A protein surface studded with charges and hydroxyl groups is comfortable in water, so a binder has to offer good replacements for the water it displaces. That is the problem at this site on a Nudix hydrolase domain-containing protein from flowering plants (Mesangiospermae), where arginines, lysines and glutamates mingle with serines, prolines and tyrosines.

The target sequence: MEQNAAKPPAPRVAVVLFLLKDESVLLGRRCSSVGDSTFALPGGHLEFGESFEECAARELKEETGLEINKTELLTVTNNVFLEEPKPCHYVTVFLRANLADPEQVPQNLEPEKCYGWDWYAWDNLPNPLFLPLEKMVKSGFNPFPDH

The starting design, a 94-residue minibinder: LRIEVKLMGNADEEDERRAERLARKALEENPDDVEKALEALAKNYEEEGYEVKQARVVPDEDAEEEDGIYRGYIEVINKKTGKELNVYLMMVKN

Modelled complex:
């Protein structure tokens, strides 16, 4: 039989966080089938029943051990990756927050998913950026208040 | 089962060649089981004079489960030199 009933994967919702400290943002290098070795924001998949804020806080804590203050919604983007062997589709929700205690230092608690975390000045971001983040930066987006 | 390795930090070419050799050996010993391949890799490093500090493997978070993609991590220390290596793995079933 030659009937192909393959269904494209459903869109998934990711929540990511511009975690700001002074003039810097927290980025990590992705260890993933999508965007491997590129620098991206902390975050992850929205789980059933979570608010965006709950998801961002949970993922950040799981990945880095960091705790944040309240979050603010910045924007939402629609990202389709048409890569072999299978495409994926992320609706990405971008939030902003600051550390609950500025003395906190990130750990790399899930090293199988991330090569490491560090702070990068917004005017001197590392390369390469994960494509959704790169597009935002090139369009002139700025996550800092009053910028 | 296919396996790819990447080292980060201060790894040199010999560290990379050793990682690839030991990973291929582990795969040959355990061609169908991701967890056992990781365990064999850890044992292979120990036999070559390394201490294994951490070893983990999980499904790739961004892949679909049926894709059979796994991400692994093994942290080793050369007992003679004290050099620490972080070895990252991608293993694919199918």
């Amino acid at each position: 039989m030659e009937q192909n009933a393959a269904k494209p994967p459903a869109p998934r919702v990711a929540v990511v966080l511009f975690l700001l400290k002074d003039e810097s943002v927290l980025l990590g290098r992705r260890c993933s089938s999508v965007g491997d070795s590129t620098f991206a924001l902390p975050g992850g998949h929205l789980e059933f029943g979570e608010s965006f804020e709950e998801c961002a806080a949970r993922e950040l804590k799981e990945e880095t051990g960091l705790e944040i203050n309240k979050t603010e919604l910045l924007t939402v983007t629609n990202n389709v990756f048409l890569e072999e062997p299978k495409p994926c589709h992320y609706v990405t929700v971008f939030l902003r927050a600051n550390l609950a205690d500025p003395e906190q230092v990130p750990q790399n608690l899930e090293p199988e998913k991330c090569y490491g975390w560090d702070w990068y000045a917004w005017d001197n971001l590392p390369n390469p950026l994960f494509l959704p983040l790169e597009k935002m930066v090139k369009s002139g987006f700025n996550p800092f208040p009053d910028h | 089962l296919r396996i790819e390795v990447k080292l980060m930090g201060n790894a040199d070419e010999e560290d990379e060649r050793r990682a690839e050799r030991l990973a291929r050996k582990a795969l040959e010993e355990n061609p169908d089981d991701v967890e056992k391949a990781l365990e064999a890799l850890a044992k292979n490093y120990e036999e070559e004079g390394y201490e294994v500090k951490q070893a983990r493997v999980v499904p790739d978070e961004d892949a679909e489960e049926e894709d059979g993609i796994y991400r692994g991590y093994i942290e080793v220390i050369n007992k003679k030199t004290g050099k620490e290596l972080n070895v990252y793995l991608m293993m694919v079933k199918n």

All structures and outcomes here come from comparing computer predictions, and none is measured. The binder meets the target with its strands and the loop between strands 2 and 3. Each mutant is made from the best design so far, called the parent.

## Mutant 1: K6N

With K6N, the binder is likely on par with the parent. On strand 1, K6 forms a salt bridge with target D36, hydrogen-bonds to S37 and rests against Y115. The shorter, neutral asparagine only grazes Y115, which suggests that the lysine's contacts add little overall. The parent keeps K6.

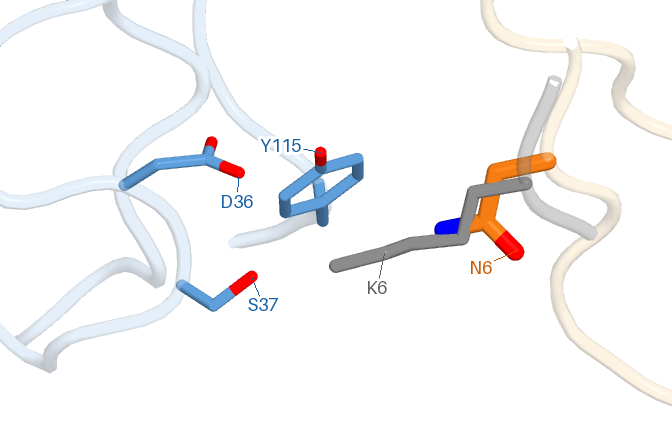
K6N beside target D36, S37 and Y115, with the old side chain gray, the new one orange and target residues blue. The close-ups each come from a single predicted structure, whose polar contacts are dashed; the text follows the consensus of the predictions, so the two can differ.

## Mutant 2: E64R

E64R is predicted to enhance affinity over the parent. This loop position gives up a salt bridge with target R12, while the arginine hydrogen-bonds to the backbone of target K7 and lies against P9. Its longer reach apparently more than repays the lost charge pair. This mutant becomes the parent.

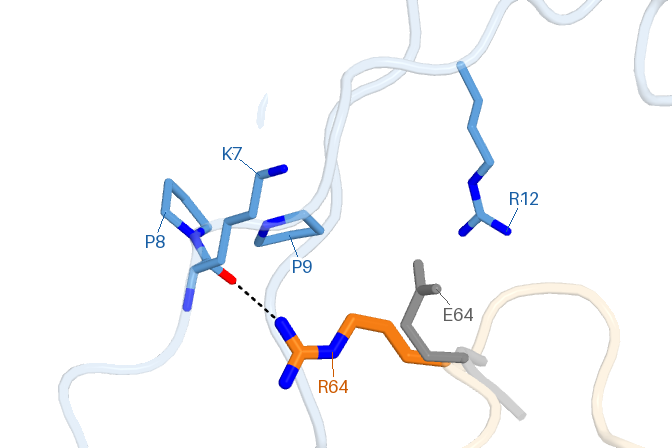
E64R with target K7, P8, P9 and R12.

## Mutant 3: E39K, R56G, Y88I

Engineered into the parent, E39K, R56G and Y88I greatly loosen predicted binding. E39, on helix 2, has no lasting target contact, but R56 on strand 2 pairs with target E112 and hydrogen-bonds to the L109 backbone, and Y88 on strand 4 leans on target Y115. The mutant cannot be placed reliably on the target, plausibly because those side chains are gone. The edits are dropped.

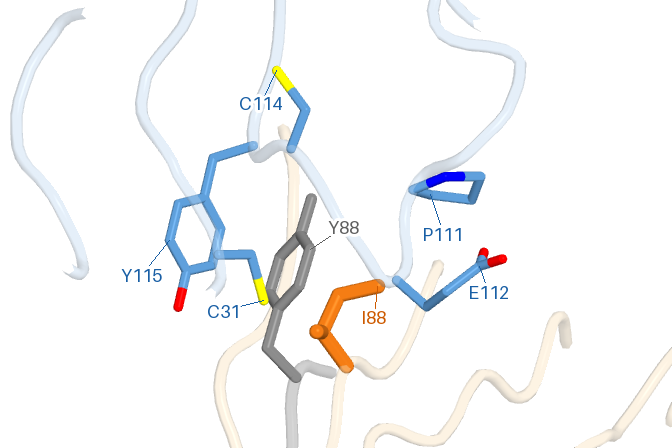
Y88I with nearby target residues, including P111, E112 and Y115.

## Mutant 4: M8R, V58S

M8R and V58S likely make a better binder than the parent. On strand 1, arginine keeps methionine's contact with target Y115, though it sits near the like charge of target R29. On strand 2, serine still touches target E112 and adds a hydrogen bond that valine cannot offer.

Binder R56 also settles against target E110 and E112, and binder R71 against E112, while K6 loses its bond to target S37. A better fit around E112 may explain the gain, but neither edit is tested alone. Both are carried forward.

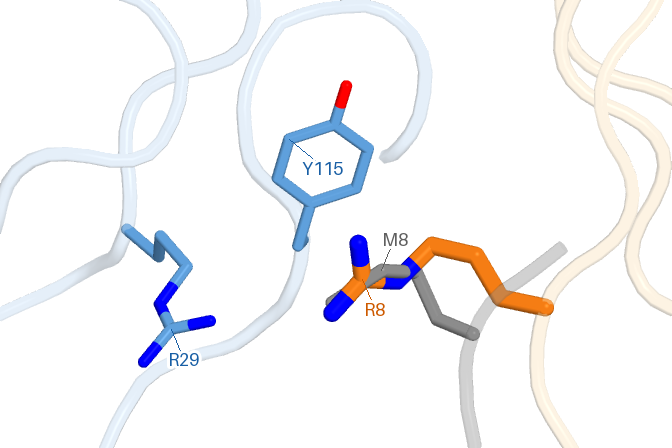
M8R with target R29 and Y115.

## Mutant 5: R8G, R56A

Compared with the parent, R8G with R56A is predicted to reduce affinity. Glycine loses touch with target Y115. Alanine only brushes target E112, where arginine forms a salt bridge and stretches along E110, P111 and E112. Either truncation could be responsible, and both arginines stay.

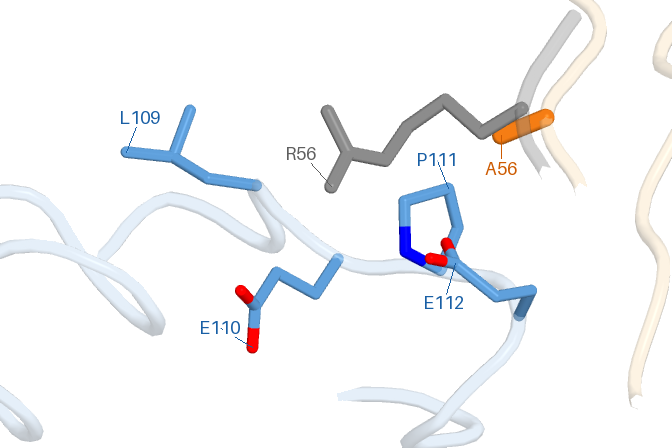
R56A with target L109, E110, P111 and E112.

## Mutant 6: D67A

Introduced into the parent, D67A sharply weakens modelled binding. The loop aspartate lies against target K86 and pairs with its positive charge. With alanine, no dependable bound arrangement emerges, so D67 may help hold this end of the loop on the target. It is retained.

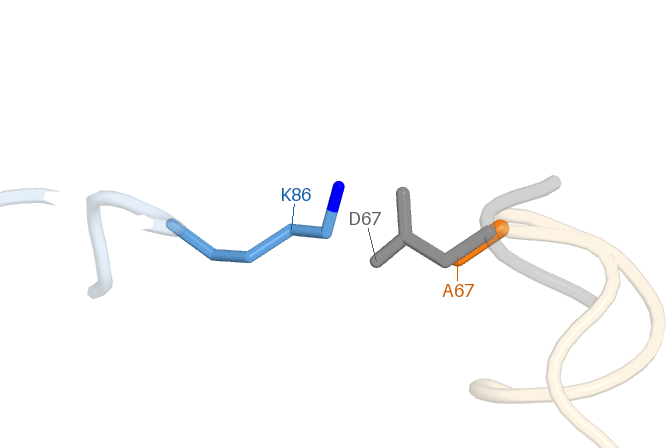
D67A laid onto the parent's pose, beside target K86.

## Mutant 7: E16V, R71V, V92M

E16V, R71V and V92M likely give a far poorer binder. Positions 16, on helix 1, and 92, on strand 4, make no persistent target contact before or after. On strand 3, valine keeps R71's contact with target E112 but loses S32.

Binder R56, D60 and D62 also lose packing against target E110, S32 and Y90, respectively. New contacts from binder K6 and E61 apparently do not compensate, and the parent stands.

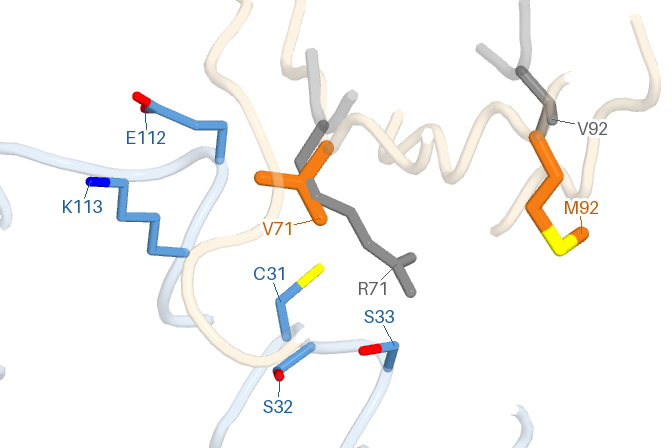
R71V and V92M with target residues including S32, S33 and E112.

## Mutant 8: R71V

R71V alone is predicted to lower affinity relative to the parent. Contact with target S32 again disappears, as does R56's packing against target E110. Binder D62 loses its backbone hydrogen bond to target R12 and its packing against Y90, although binder K6, E61 and I69 gain contacts.

The long arginine seems useful for spanning two target loops, and it stays. The previous mutant's larger drop suggests that E16V, V92M or both carry a further cost.

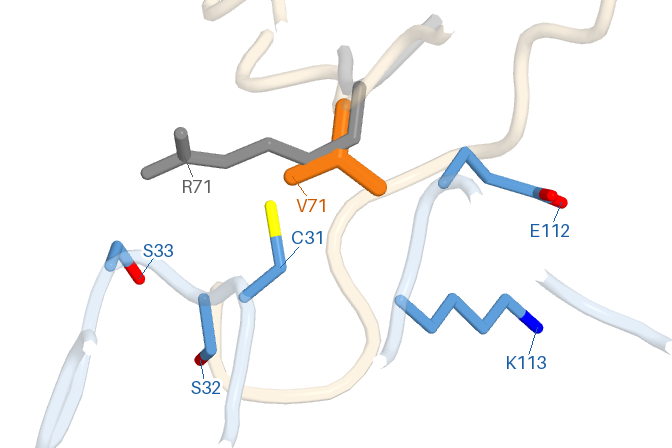
R71V with target C31, S32, S33, E112 and K113.

## Mutant 9: D62P

Built into the parent, D62P loosens computed binding severely. The loop aspartate forms a salt bridge with target R30 and hydrogen-bonds to S32 and Y90. Proline loses these, while keeping the backbone bond to target R12 and the packing against V34 and Y90. Binder R56 gains a bond to the target's L109 backbone.

The missing carboxylate is the likeliest cause, though proline's rigidity may contribute. D62 remains.

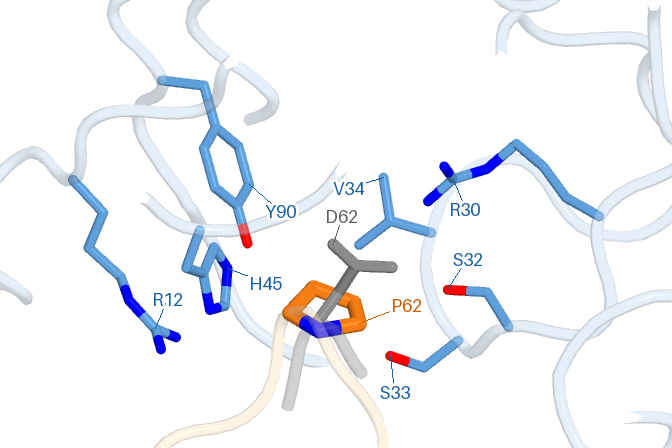
D62P with target residues including R12, R30, S32, V34 and Y90.

## Mutant 10: V34A

V34A in the binder is likely a match for the parent. Neither valine nor alanine at this helix 2 position steadily touches the target, which fits the lack of effect. The edit is not kept.

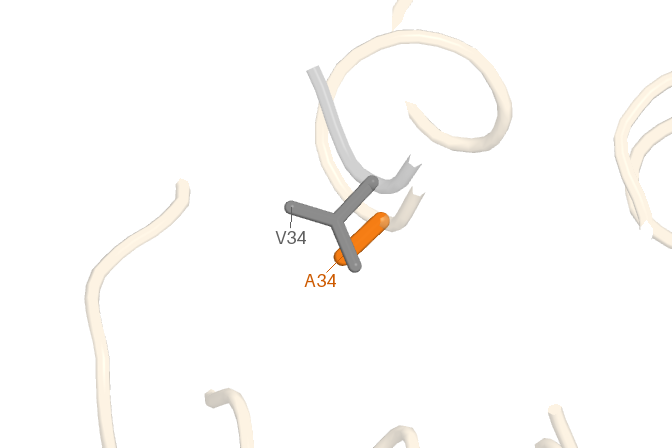
Binder edit V34A, with no target residue close enough to draw.

## Mutant 11: R8K, I69L, Y73R

Together, R8K, I69L and Y73R are predicted to cut affinity steeply. Lysine still meets target Y115. On strand 3, leucine gains a glancing touch with target S33, and arginine takes over tyrosine's contacts with target P111 and E112.

Aromatic rings often sit well against proline, so Y73 may be hard to replace, but the contacts do not explain so large a drop. The parent is unchanged.

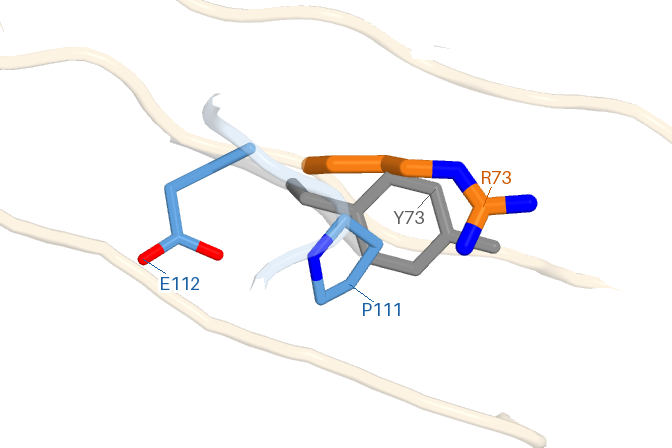
Y73R with target P111 and E112.

## Mutant 12: R8L, D60N, R71S

Added to the parent, R8L, D60N and R71S greatly weaken predicted binding. Leucine maintains contact with target Y115. In the loop, D60 nestles against target S32 and S33 and hydrogen-bonds to both, whereas asparagine keeps only a bond to S33. Serine at 71 touches target E112 but misses S32.

A poorer grip on the target's serines is a reasonable explanation, despite new bonds from binder K6 and A63. None of the edits is kept.

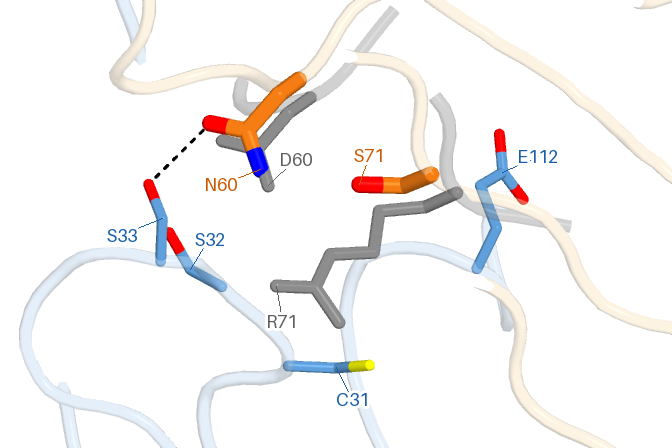
D60N and R71S with target C31, S32, S33 and E112.

## Mutant 13: D67Y, Y88F

With D67Y and Y88F, the design is likely a much poorer binder than the parent. The first edit removes the charge that pairs with target K86, and the second takes the hydroxyl off the ring beside target Y115. The mutant's placement is uncertain. The resemblance to D67A points to position 67, without clearing Y88F, and both edits are discarded.

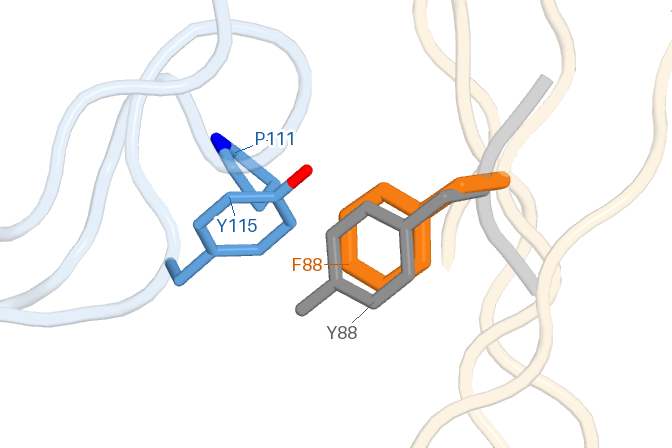
Y88F laid onto the parent's pose, with target P111 and Y115.

## Mutant 14: E61Q, I74V, E75G

E61Q, I74V and E75G are predicted to raise affinity above the parent's. In the loop, E61 pairs with target K113 but also lies near the negative charge of target E59. Neutral glutamine hydrogen-bonds to the backbones of target C31 and K113, rests on S32, and bonds through its own backbone to H45. Binder R56 gains a salt bridge with target E110.

Positions 74 and 75, on strand 3, have no stable target contact in either form. An amide that donates hydrogen bonds and avoids repulsion could explain the gain, though its effect is not isolated. All three edits enter the parent.

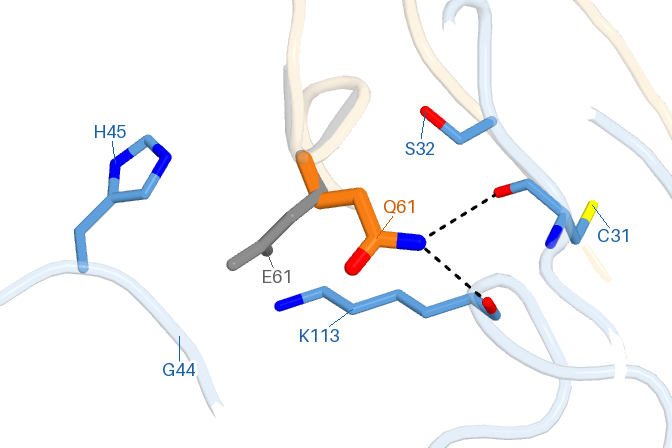
E61Q with target C31, S32, G44, H45 and K113.

## Mutant 15: S58L, D62L, G72E

Placed in the parent, S58L, D62L and G72E drastically loosen modelled binding. Leucine side chains cannot reproduce S58's hydrogen bond to target E112 or D62's polar links to target R30, S32 and Y90. G72E puts an acid on strand 3 where glycine just skims the acidic E112. Any of these could hurt, and there is no trustworthy complex to inspect. The edits are rejected.

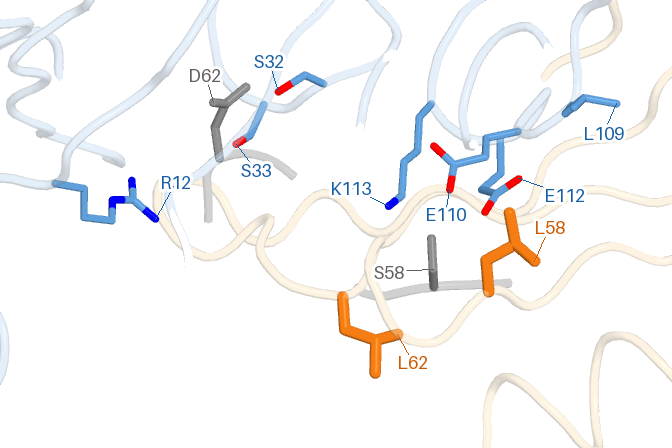
D62L and S58L laid onto the parent's pose, with target residues including R12, S32 and E112.

## Mutant 16: R8V, E66F, I69N

R8V, E66F and I69N likely yield a far weaker binder. In the parent, R8 touches target Y115 and I69 now lies against target K86, while loop residue E66 has no regular partner on the target. Lost packing or a disturbed loop may be responsible, but the mutant docks too uncertainly to tell. The parent is retained.

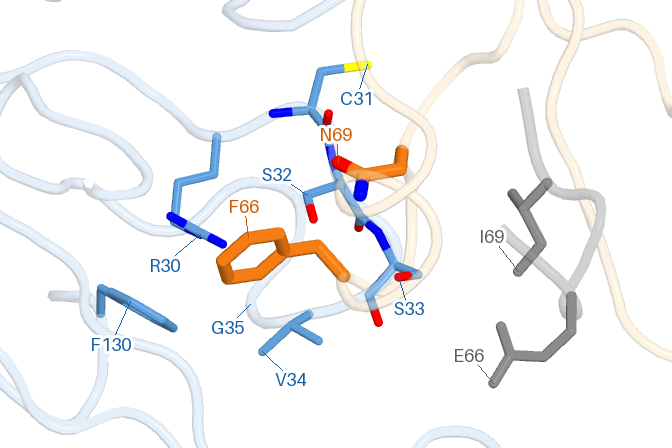
E66F and I69N laid onto the parent's pose, with target residues including S32, S33, V34 and F130.

## The final design

The best design is mutant 14, which carries M8R, V58S, E61Q, E64R, I74V and E75G. It is predicted to bind far better than the start, with a confidently modelled interface.

Its sequence: LRIEVKLRGNADEEDERRAERLARKALEENPDDVEKALEALAKNYEEEGYEVKQARVSPDQDAREEDGIYRGYVGVINKKTGKELNVYLMMVKN

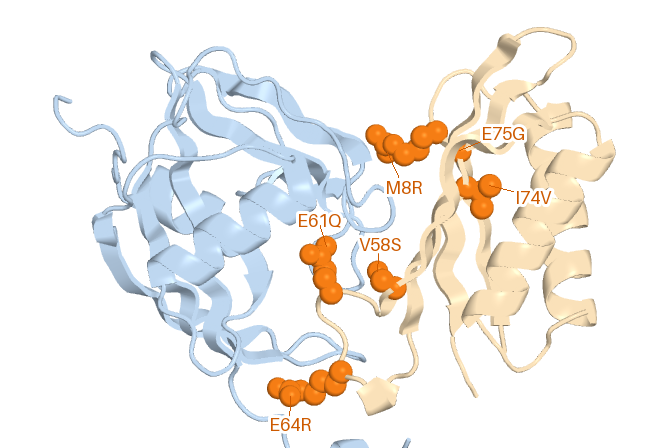
The final complex, with the target pale blue, the binder pale orange and side chains that differ from the start as orange spheres.

## What this target wants

The predictions favor a polar binder loop, with aspartate at 62 for target R30, S32 and Y90, and aspartate at 67 beside target K86, although that salt bridge is absent from the final model. Arginine is preferred to glutamate at 64, even near target R12. Combined edits also support aspartate at 60 for the target's serines and glutamine at 61 for its backbone.

On the strands, the favored design surrounds target E112 with R56, a small hydrogen-bonding S58, an aromatic Y73 and a long R71 that also reaches target S32. Binder R8 and Y88 cover target Y115. Of these, only R71 is tested alone.

The changes to avoid, by these predictions, are removing the carboxylates at 62 and 67, shortening the arginines around target E112, and putting hydrophobic side chains where polar ones already have well-matched partners.